Designing a nanobody against a YCII-related domain protein

The site on this target, a YCII-related domain-containing protein from an unclassified member of the Armatimonadota, posed a problem of mixed chemistry. Leucine, proline and tyrosine side chains offered a nonpolar surface, but acidic and basic residues lay close by. A binder had to cover the former while accommodating the charges of the latter.

Target sequence: MIASLILAGISALAMTVPNKVSAQEPEFKMRNYILCVLETAPNAPLVESVVLNELQADHLEFLEGLRKQKRALAIGPLEEAGTMRGLVFFDAEKVDKPKEWMASEPMIKRGLLKPRFVTWYASDKTFRPGGEFLDLEALWFAKLDRPEGLPALDAATSQALGEAHMANINLMAKEEILLAAGPMGEDAGNWRGIYIFADRERAEIEAAVMRDAMFKQGRLKLGLYRWYTSRGTFGPVEGS

Starting nanobody: EVQLVESGGGLVQAGGSLRLSCVASGIRLSRSETAWYRQPPGNERDWVATIIVWWMFYADSVKGRFTVSRDNAKNTLYLQMNSLEPEDTATYYCWDKKRDIWGQGTLVTVSS

Backbone model:
């Protein structure tokens, strides 16, 4: 698994404030999180609009409950993301509890949504407490996929690409465009990573990503989706 | 230039229904947080309902009676108001949160 890329940028930032070492330098560690992607269920039943409105209200109440119970760290809908309708990032390192909790979710029970659980490895400083549940802000959720059938690289080429990949991630974090990043666990197959970007123009984000030879050479593909979550859940890497 | 234009207001008897429309230009409502507010005569504006992407939520005073919806093809926000009460009498406005832009409003009068 490729190491977390925010870690290097955070370490560099810590070294820039020597006179405030103990009070100003944040400590962080990498950890697993469980992400649930809420997807449109295959063969979802047709539901009358009155019933759908009630299910949507119950859905929001359930999700708010996950936050109030401190089970979820970030929750919100995706815009124009195909079958991916929303994300729930859990404060959990193993799937058992999130899977148990989501079994009671009203739209999942009714067969309108299907949960997909994946492991994500990221900084323990990734998520902030955030504001009110429904005081939403817009961000970008980036899904990084590895295409099938890529030729193997020799060790030197692979190492050079990895170093350039890490350098661009650290640069994007320093530019405050990248708010979070981390690799997926082995349970995600060709889905290799997530970026969370600030509310910038799509073209600006795509240009920053394309500085990375991994993307230029087609070794990673970018899926970039508008994502809404409670305001203040994410912020600039270190020094927020 | 971003513009929001409400319509569909009028006089209705208590227990009746109305559907308000808010036609947007210069923005895509499917990519916005938009809301309905209302201003009763001589009072401040009160929040009524919000739609973000596919999430919809309401003030307690209208929950179960009002429904917000959006037609992306027509770039139009709707407010379906059922079981109207005299206390629902107000000028109704749509609002774009990001740009802090209001429509001109449409008057709803509910007679007893």
């Amino acid at each position: 698994m490729i190491a977390s890329l925010i870690l290097a940028g955070i370490s560099a930032l810590a070294m820039t404030v020597p006179n405030k070492v103990s009070a100003q330098e944040p400590e962080f560690k990498m950890r697993n999180y469980i992400l649930c992607v809420l997807e449109t269920a295959p063969n979802a039943p047709l539901v009358e609009s009155v019933v759908l409105n009630e299910l949507q209200a119950d859905h929001l109440e359930f999700l708010e409950g996950l936050r109030k119970q401190k089970r979820a760290l970030a929750i919100g809908p995706l815009e124009e993301a195909g079958t991916m309708r929303g994300l729930v990032f859990f404060d959990a390192e193993k799937v058992d509890k999130p899977k148990e909790w989501m079994a009671s979710e009203p739209m999942i029970k009714r067969g309108l949504l299907k949960p997909r659980f994946v492991t994500w490895y990221a900084s323990d400083k990734t998520f902030r407490p955030g504001g009110e549940f429904l005081d939403l802000e817009a961000l970008w959720f980036a899904k990084l996929d590895r295409p099938e059938g890529l030729p193997a690289l020799d060790a030197a080429t692979s190492q050079a690409l990895g170093e350039a990949h890490m350098a661009n991630i650290n640069l994007m974090a320093k530019e405050e465009i990248l708010l979070a990043a981390g690799p997926m666990g082995e349970d995600a197959g060709n889905w290799r990573g997530i970026y969370i970007f600030a509310d910038r123009e799509r073209a600006e984000i795509e240009a920053a990503v394309m500085r990375d030879a991994m993307f230029k050479q087609g070794r990673l593909k970018l899926g970039l989706y508008r994502w809404y979550t409670s305001r203040g859940t994410f912020g600039p890497v270190e020094g927020s | 230039e971003v513009q929001l234009v409400e319509s569909g207001g009028g006089l209705v008897q208590a227990g009746g229904s109305l559907r308000l429309s808010c036609v947007a230009s210069g923005i895509r409502l499917s990519r916005s947080e938009t809301a309905w507010y209302r201003q009763p005569p001589g009072n401040e504006r009160d929040w009524v309902a919000t739609i973000i992407v596919w999430w919809m939520f309401y003030a307690d005073s209208v929950k179960g009676r009002f429904t917000v919806s959006r037609d992306n093809a027509k770039n139009t926000l709707y407010l379906q108001m059922n079981s109207l009460e005299p206390e629902d009498t107000a000028t109704y406005y749509c609002w774009d949160k990001k740009r802090d832009i209001w429509g001109q409003g449409t008057l709803v009068t509910v007679s007893s």

Residues are numbered sequentially along each chain, not by an antibody convention. All structures and outcomes described here were computed rather than measured. Each round altered the best design so far, called the parent, and was judged against it.

Round 1. Introduced into the binder, S30D/R31P/K97L lowered the predicted affinity. In CDR1, Arg31 had formed salt bridges with the target's Glu79 and Glu80, whereas proline only packed against Glu79. Asp30 made no steady contact, and Leu97 in CDR3 gave up the lysine's salt bridge to target Asp135. The lost charge pairs may explain the decline, but no single replacement could be blamed. The parent was kept.

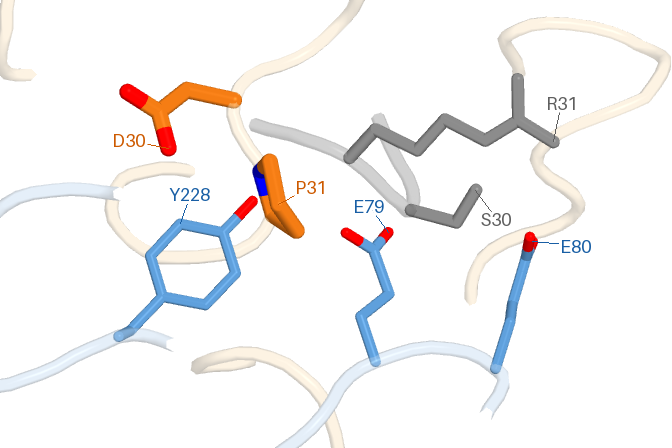
R31P and S30D near target Glu79, Glu80 and Tyr228, with old side chains in gray, new ones in orange and target residues in blue. Throughout, dashed lines are the polar contacts of just the one model drawn; the discussion ignores those that don't recur across predictions.

Round 2. The modelled interaction between the target and the I52V variant benefited. This CDR2 residue packed against the target's Leu136 and Tyr228 both before and after, so the contacts did not explain the gain. Valine, shorter by one carbon, may simply have fitted the space more easily. The variant became the parent.

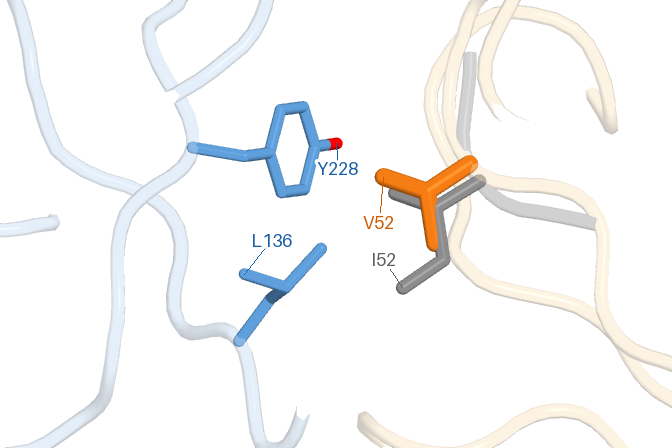
I52V beside target Leu136 and Tyr228.

Round 3. The binder bearing F57L was predicted to engage the target far less tightly than the parent did. Phe57 in CDR2 had covered the target's Leu60 and Leu134, but leucine retained only Leu134. A broad ring was probably needed to span the two, and a new hydrogen bond from binder Thr67 to target Asn53 did not compensate. Phenylalanine stayed.

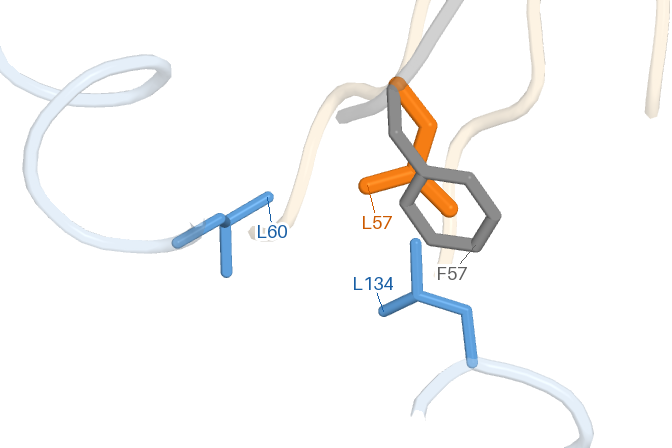
F57L with target Leu60 and Leu134.

Round 4. The computed interaction made by the V52W variant lost much of its strength against the parent. Valine had rested on the target's Leu136 and Tyr228, but with tryptophan no reliable complex could be modelled. The indole was presumably too bulky for this space, and it was discarded.

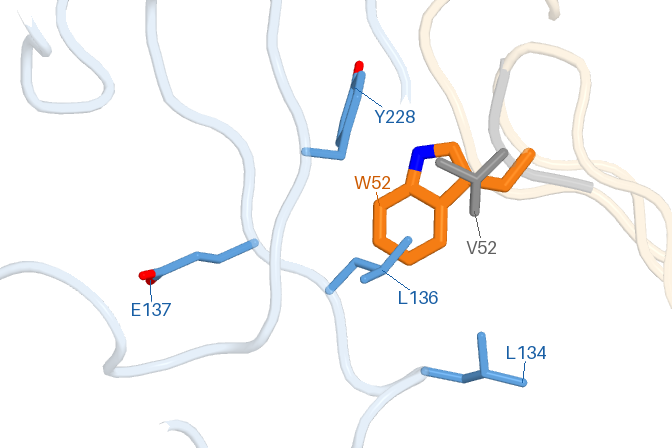
V52W among target Leu134, Leu136, Glu137 and Tyr228.

Round 5. Introduced into the binder, S30H left the predicted affinity about the same. Serine had only grazed the target's Glu79 and Glu80, while histidine formed a hydrogen bond to Glu80. Such a bond may gain little when it merely replaces one to water. The parent was unchanged.

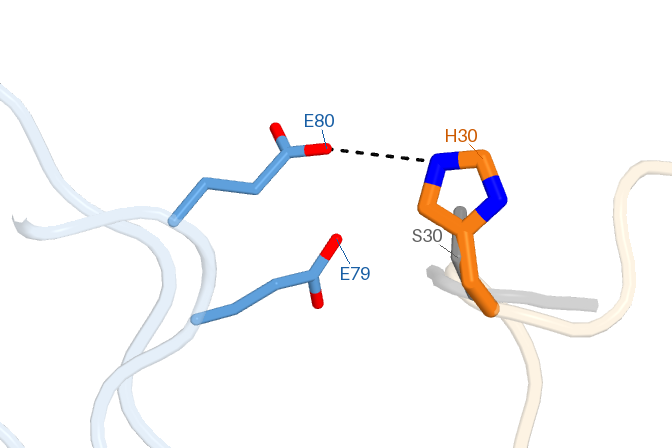
S30H near target Glu79 and Glu80.

Round 6. The modelled interaction between the target and the W54A variant suffered greatly. Trp54 in CDR2 had packed against the target's His59, Pro77, Arg85 and Met107 and hydrogen-bonded to the Arg85 backbone. Alanine merely brushed Gln56, and the neighboring binder residue Trp55 lost touch with target Leu134. The indole appeared to be an anchor, supplying both a large surface and a hydrogen-bond donor, and it was retained.

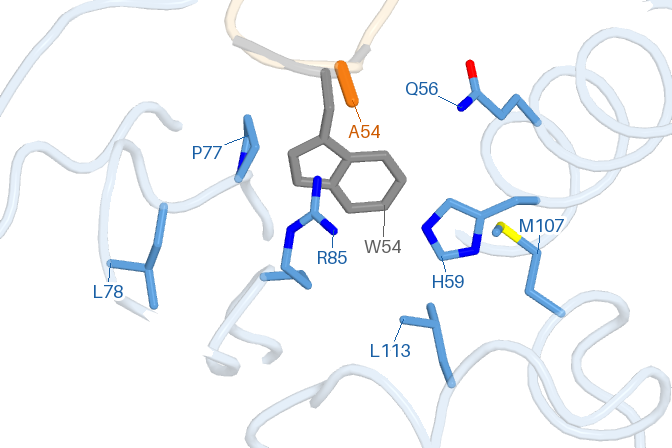
W54A with target residues including His59, Pro77, Arg85 and Met107.

Round 7. The binder bearing K98R was expected to engage the target about as tightly as the parent did. Either side chain at this CDR3 position formed a salt bridge with the target's Asp199 while lying near the like charge of Arg226. The balance of attraction and repulsion seemed unaltered, and lysine stayed.

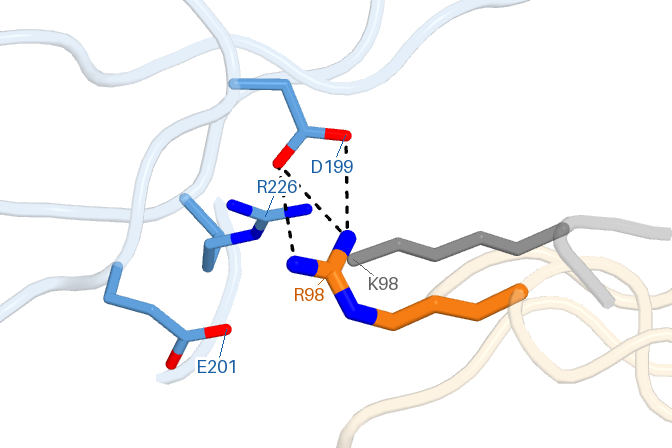
K98R near target Asp199, Glu201 and Arg226.

Round 8. The computed interaction made by the R31Y variant lost strength against the parent. Tyrosine packed against the target's Glu79 and Glu80 and made hydrogen bonds to both, but the arginine's salt bridge to Glu80 was gone. Beside these carboxylates, neutral contacts apparently did not make up for the charge pair. The replacement was dropped.

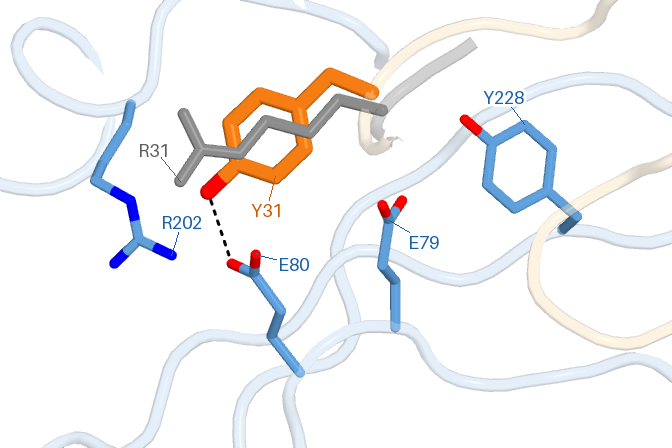
R31Y with target Glu79, Glu80, Arg202 and Tyr228.

Round 9. Introduced into the binder, S30N/V52S/K98I severely compromised the predicted affinity. No dependable pose emerged, so new contacts could not be assigned. Serine put a polar group where valine had met the target's Leu136 and Tyr228, and isoleucine removed the charge that had paired with target Asp199. Either could have mattered, as could Asn30, and none was kept.

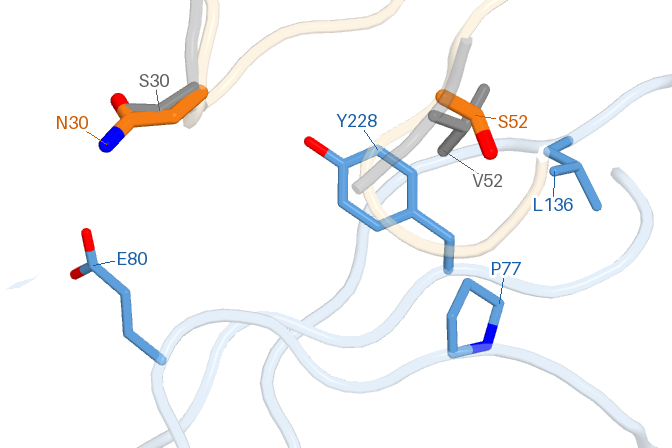
V52S and S30N, laid onto the parent's pose, near target Pro77, Glu80, Leu136 and Tyr228.

Round 10. The modelled interaction between the target and the V52D variant suffered badly. Again the binder could not be placed with confidence. Aspartate is close to valine in size, so the likely cost was burying a charge against the target's Leu136 and Tyr228. Together with the tryptophan result, this suggested that position 52 had to be both compact and nonpolar. Valine remained.

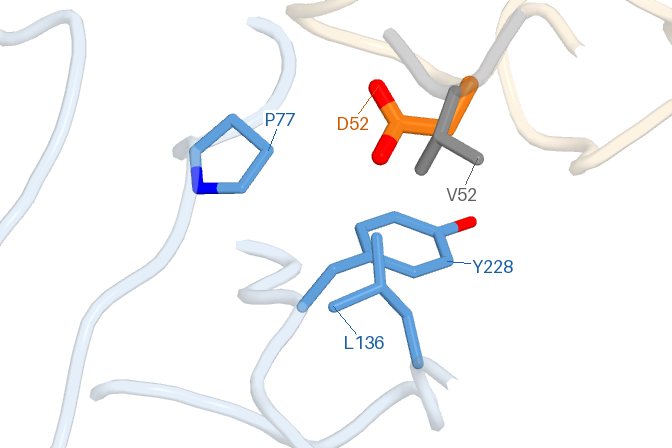
V52D, superimposed on the parent's pose, beside target Pro77, Leu136 and Tyr228.

Round 11. The binder bearing W55F/F57Y/K97Y was predicted to engage the target far more weakly than the parent did. Its pose was too uncertain to interpret. In the parent, Trp55 of CDR2 had filled a nonpolar patch including the target's Leu60, Leu63, Pro77, Leu134 and Leu136, with Phe57 alongside, and Lys97 had paired with target Asp135. The smaller ring, added hydroxyl and lost charge were all possible causes, and the set was discarded.

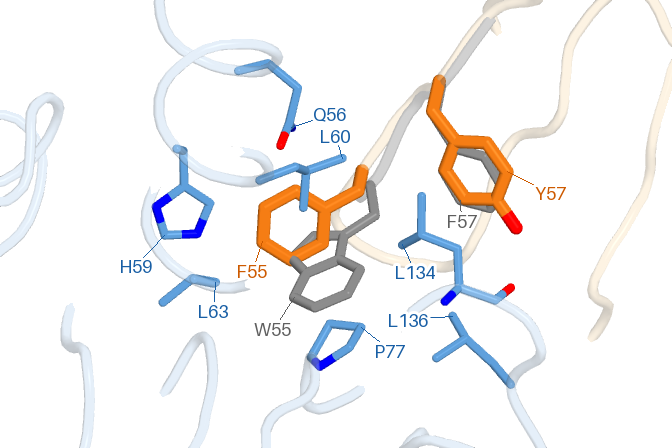
W55F and F57Y, laid onto the parent's pose, with target residues including Leu60, Leu63, Pro77, Leu134 and Leu136.

Round 12. The computed interaction made by the R31E variant was weaker than that of the parent. The salt bridge to the target's Glu80 disappeared, and the new glutamate hardly reached target Glu79 or Tyr228. In this pose, reversing the charge seemed to remove one partner without supplying another. The parent was kept.

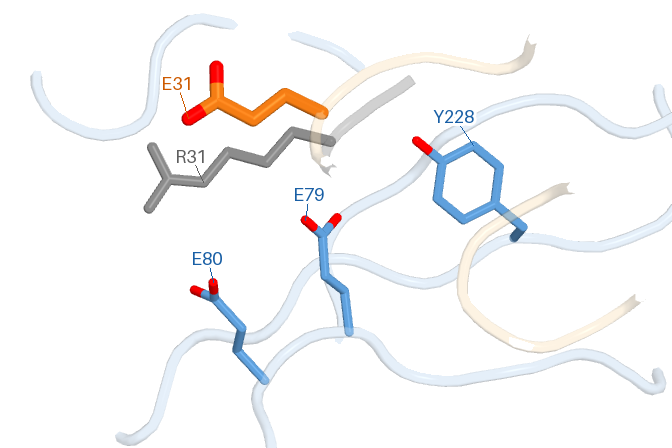
R31E near target Glu79, Glu80 and Tyr228.

Round 13. Introduced into the binder, R31E/M56L/K98R sharply reduced the predicted affinity. This time Glu31 found a partner in the target's Arg202, and the binder's framework Arg70 paired with target Glu79. Arg98 kept the bridge to target Asp199, while Leu56 in CDR2, like methionine, made only glancing contact. Binder Trp55 lost target Ile75, and Lys97 lost a hydrogen bond to the target's Leu136 backbone. These shifts did not clearly account for so large a decline, and the variant was set aside.

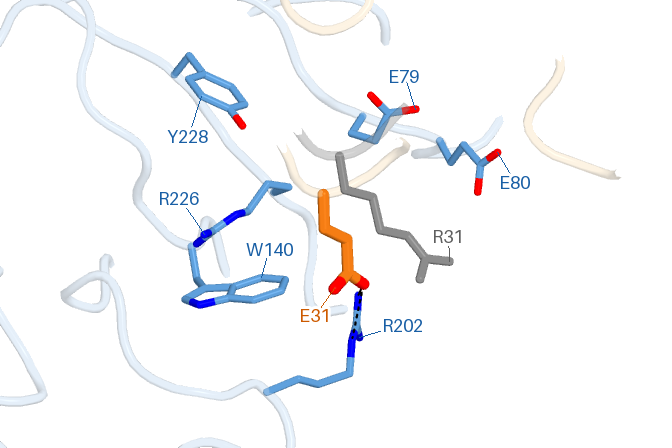
R31E with target residues including Glu79, Glu80, Arg202 and Arg226.

Round 14. The modelled interaction between the target and the W54L variant suffered heavily. No credible pose was obtained. Leucine is nonpolar, but it lacks the flat ring that had lain against the target's His59, Pro77, Arg85 and Met107, and its side chain cannot hydrogen-bond to the Arg85 backbone. Hydrophobicity alone appeared insufficient, and tryptophan stayed.

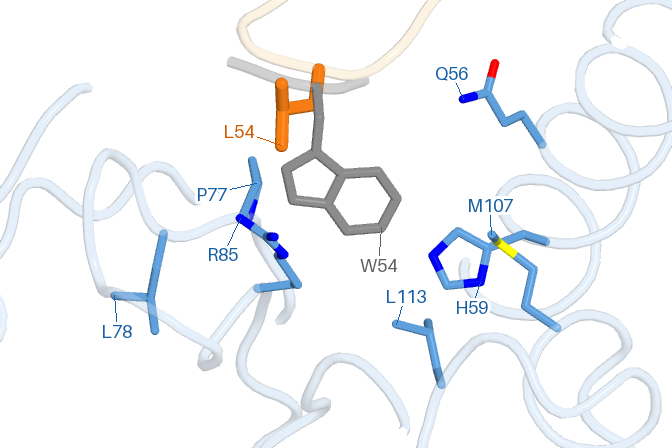
W54L with target residues including His59, Pro77, Arg85 and Met107.

Round 15. The binder bearing V53I was predicted to engage the target more tightly than the parent did. Isoleucine at this CDR2 position kept valine's contacts with the target's Pro77, Glu79 and Tyr228 and also reached Leu78 and Arg226. Binder Glu33 gained packing on Tyr228, although Arg31 lost its bridge to target Glu80. The wider packing may have helped in this setting, and the variant became the parent.

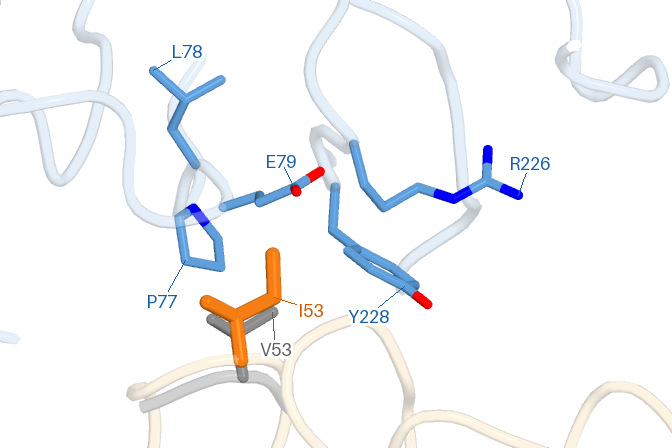
V53I among target Pro77, Leu78, Glu79, Arg226 and Tyr228.

Round 16. The computed interaction made by the R31E/I53A/M56K variant gained strength over the parent. Arg31 had paired with the target's Glu79 but lay near the like charge of Arg202. Glu31 instead formed a salt bridge with Arg202, packed against target Trp140 and Arg226, and hydrogen-bonded through its backbone to Arg226, despite the nearby acid Glu201. Ala53 gave up target Leu78 and Arg226 but kept Pro77, Glu79 and Tyr228, while the backbone of Lys56 bonded to target Gln56. The smaller residue at 53 may have let CDR1 settle differently, since the Arg202 bridge had not sufficed in round 13. No single replacement could be credited, and all three were carried forward.

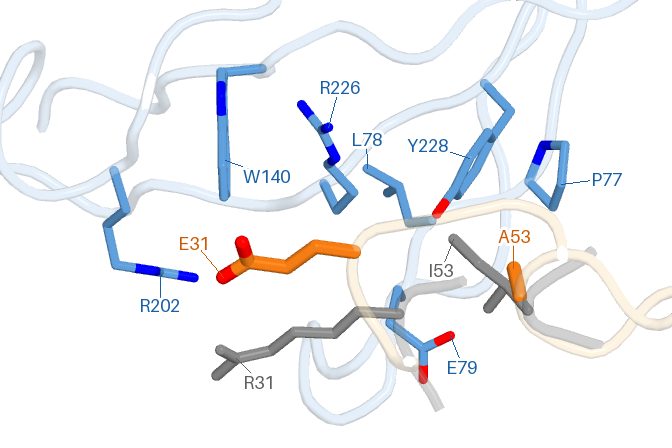
I53A and R31E with target residues including Pro77, Glu79, Trp140, Arg202, Arg226 and Tyr228.

Round 17. Introduced into the binder, R99Y roughly conserved the predicted affinity. In CDR3, a salt bridge to the target's Glu201 became a hydrogen bond to the same residue. Either kind of polar contact seemed adequate there, and arginine was kept.

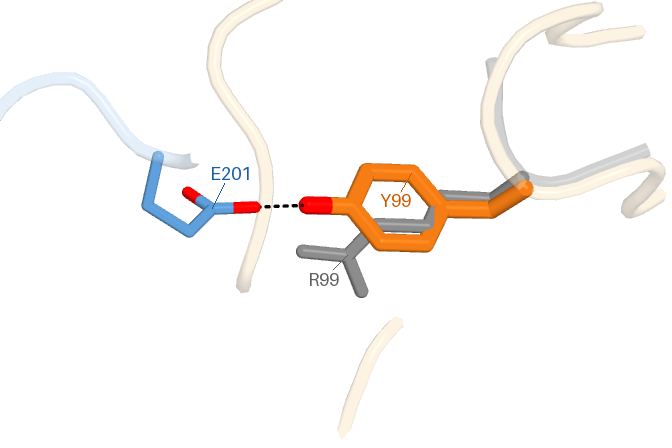
R99Y beside target Glu201.

The best design was that of round 16, which differed from the start by R31E/I52V/V53A/M56K. It had a confidently modelled interface and was predicted to bind far better than the starting nanobody.

Final sequence: EVQLVESGGGLVQAGGSLRLSCVASGIRLSESETAWYRQPPGNERDWVATIVAWWKFYADSVKGRFTVSRDNAKNTLYLQMNSLEPEDTATYYCWDKKRDIWGQGTLVTVSS

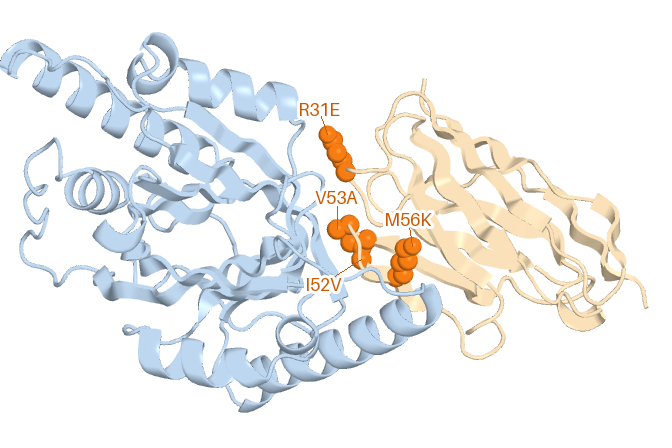
The whole final complex, with the target in pale blue, the binder in pale orange and side chains that differ from the start as orange spheres.

For this target, the predictions favored an aromatic CDR2 core. Trp54 lay against the target's Pro77, Arg85 and Met107, and Phe57 spanned target Leu60 and Leu134; aliphatic replacements fared much worse at both positions. Trp55 covered the leucine-rich patch throughout the successive parents, although it was never varied alone. At position 52, facing target Leu136 and Tyr228, the predictions favored compact, nonpolar valine and argued against bulk or negative charge. Position 53 accepted small or branched nonpolar side chains, with the best choice probably depending on its neighbors.

Around this core, the predictions favored charges with matching partners, as with binder Arg28 at target Glu80 and Arg70 at Glu79, while conservative or polar exchanges at 30, 98 and 99 made little difference. Position 31 depended on context. Arginine was preferred in the earlier parents, and glutamate, paired with target Arg202, was favored only together with Ala53 and Lys56, so that charge reversal is best not copied on its own.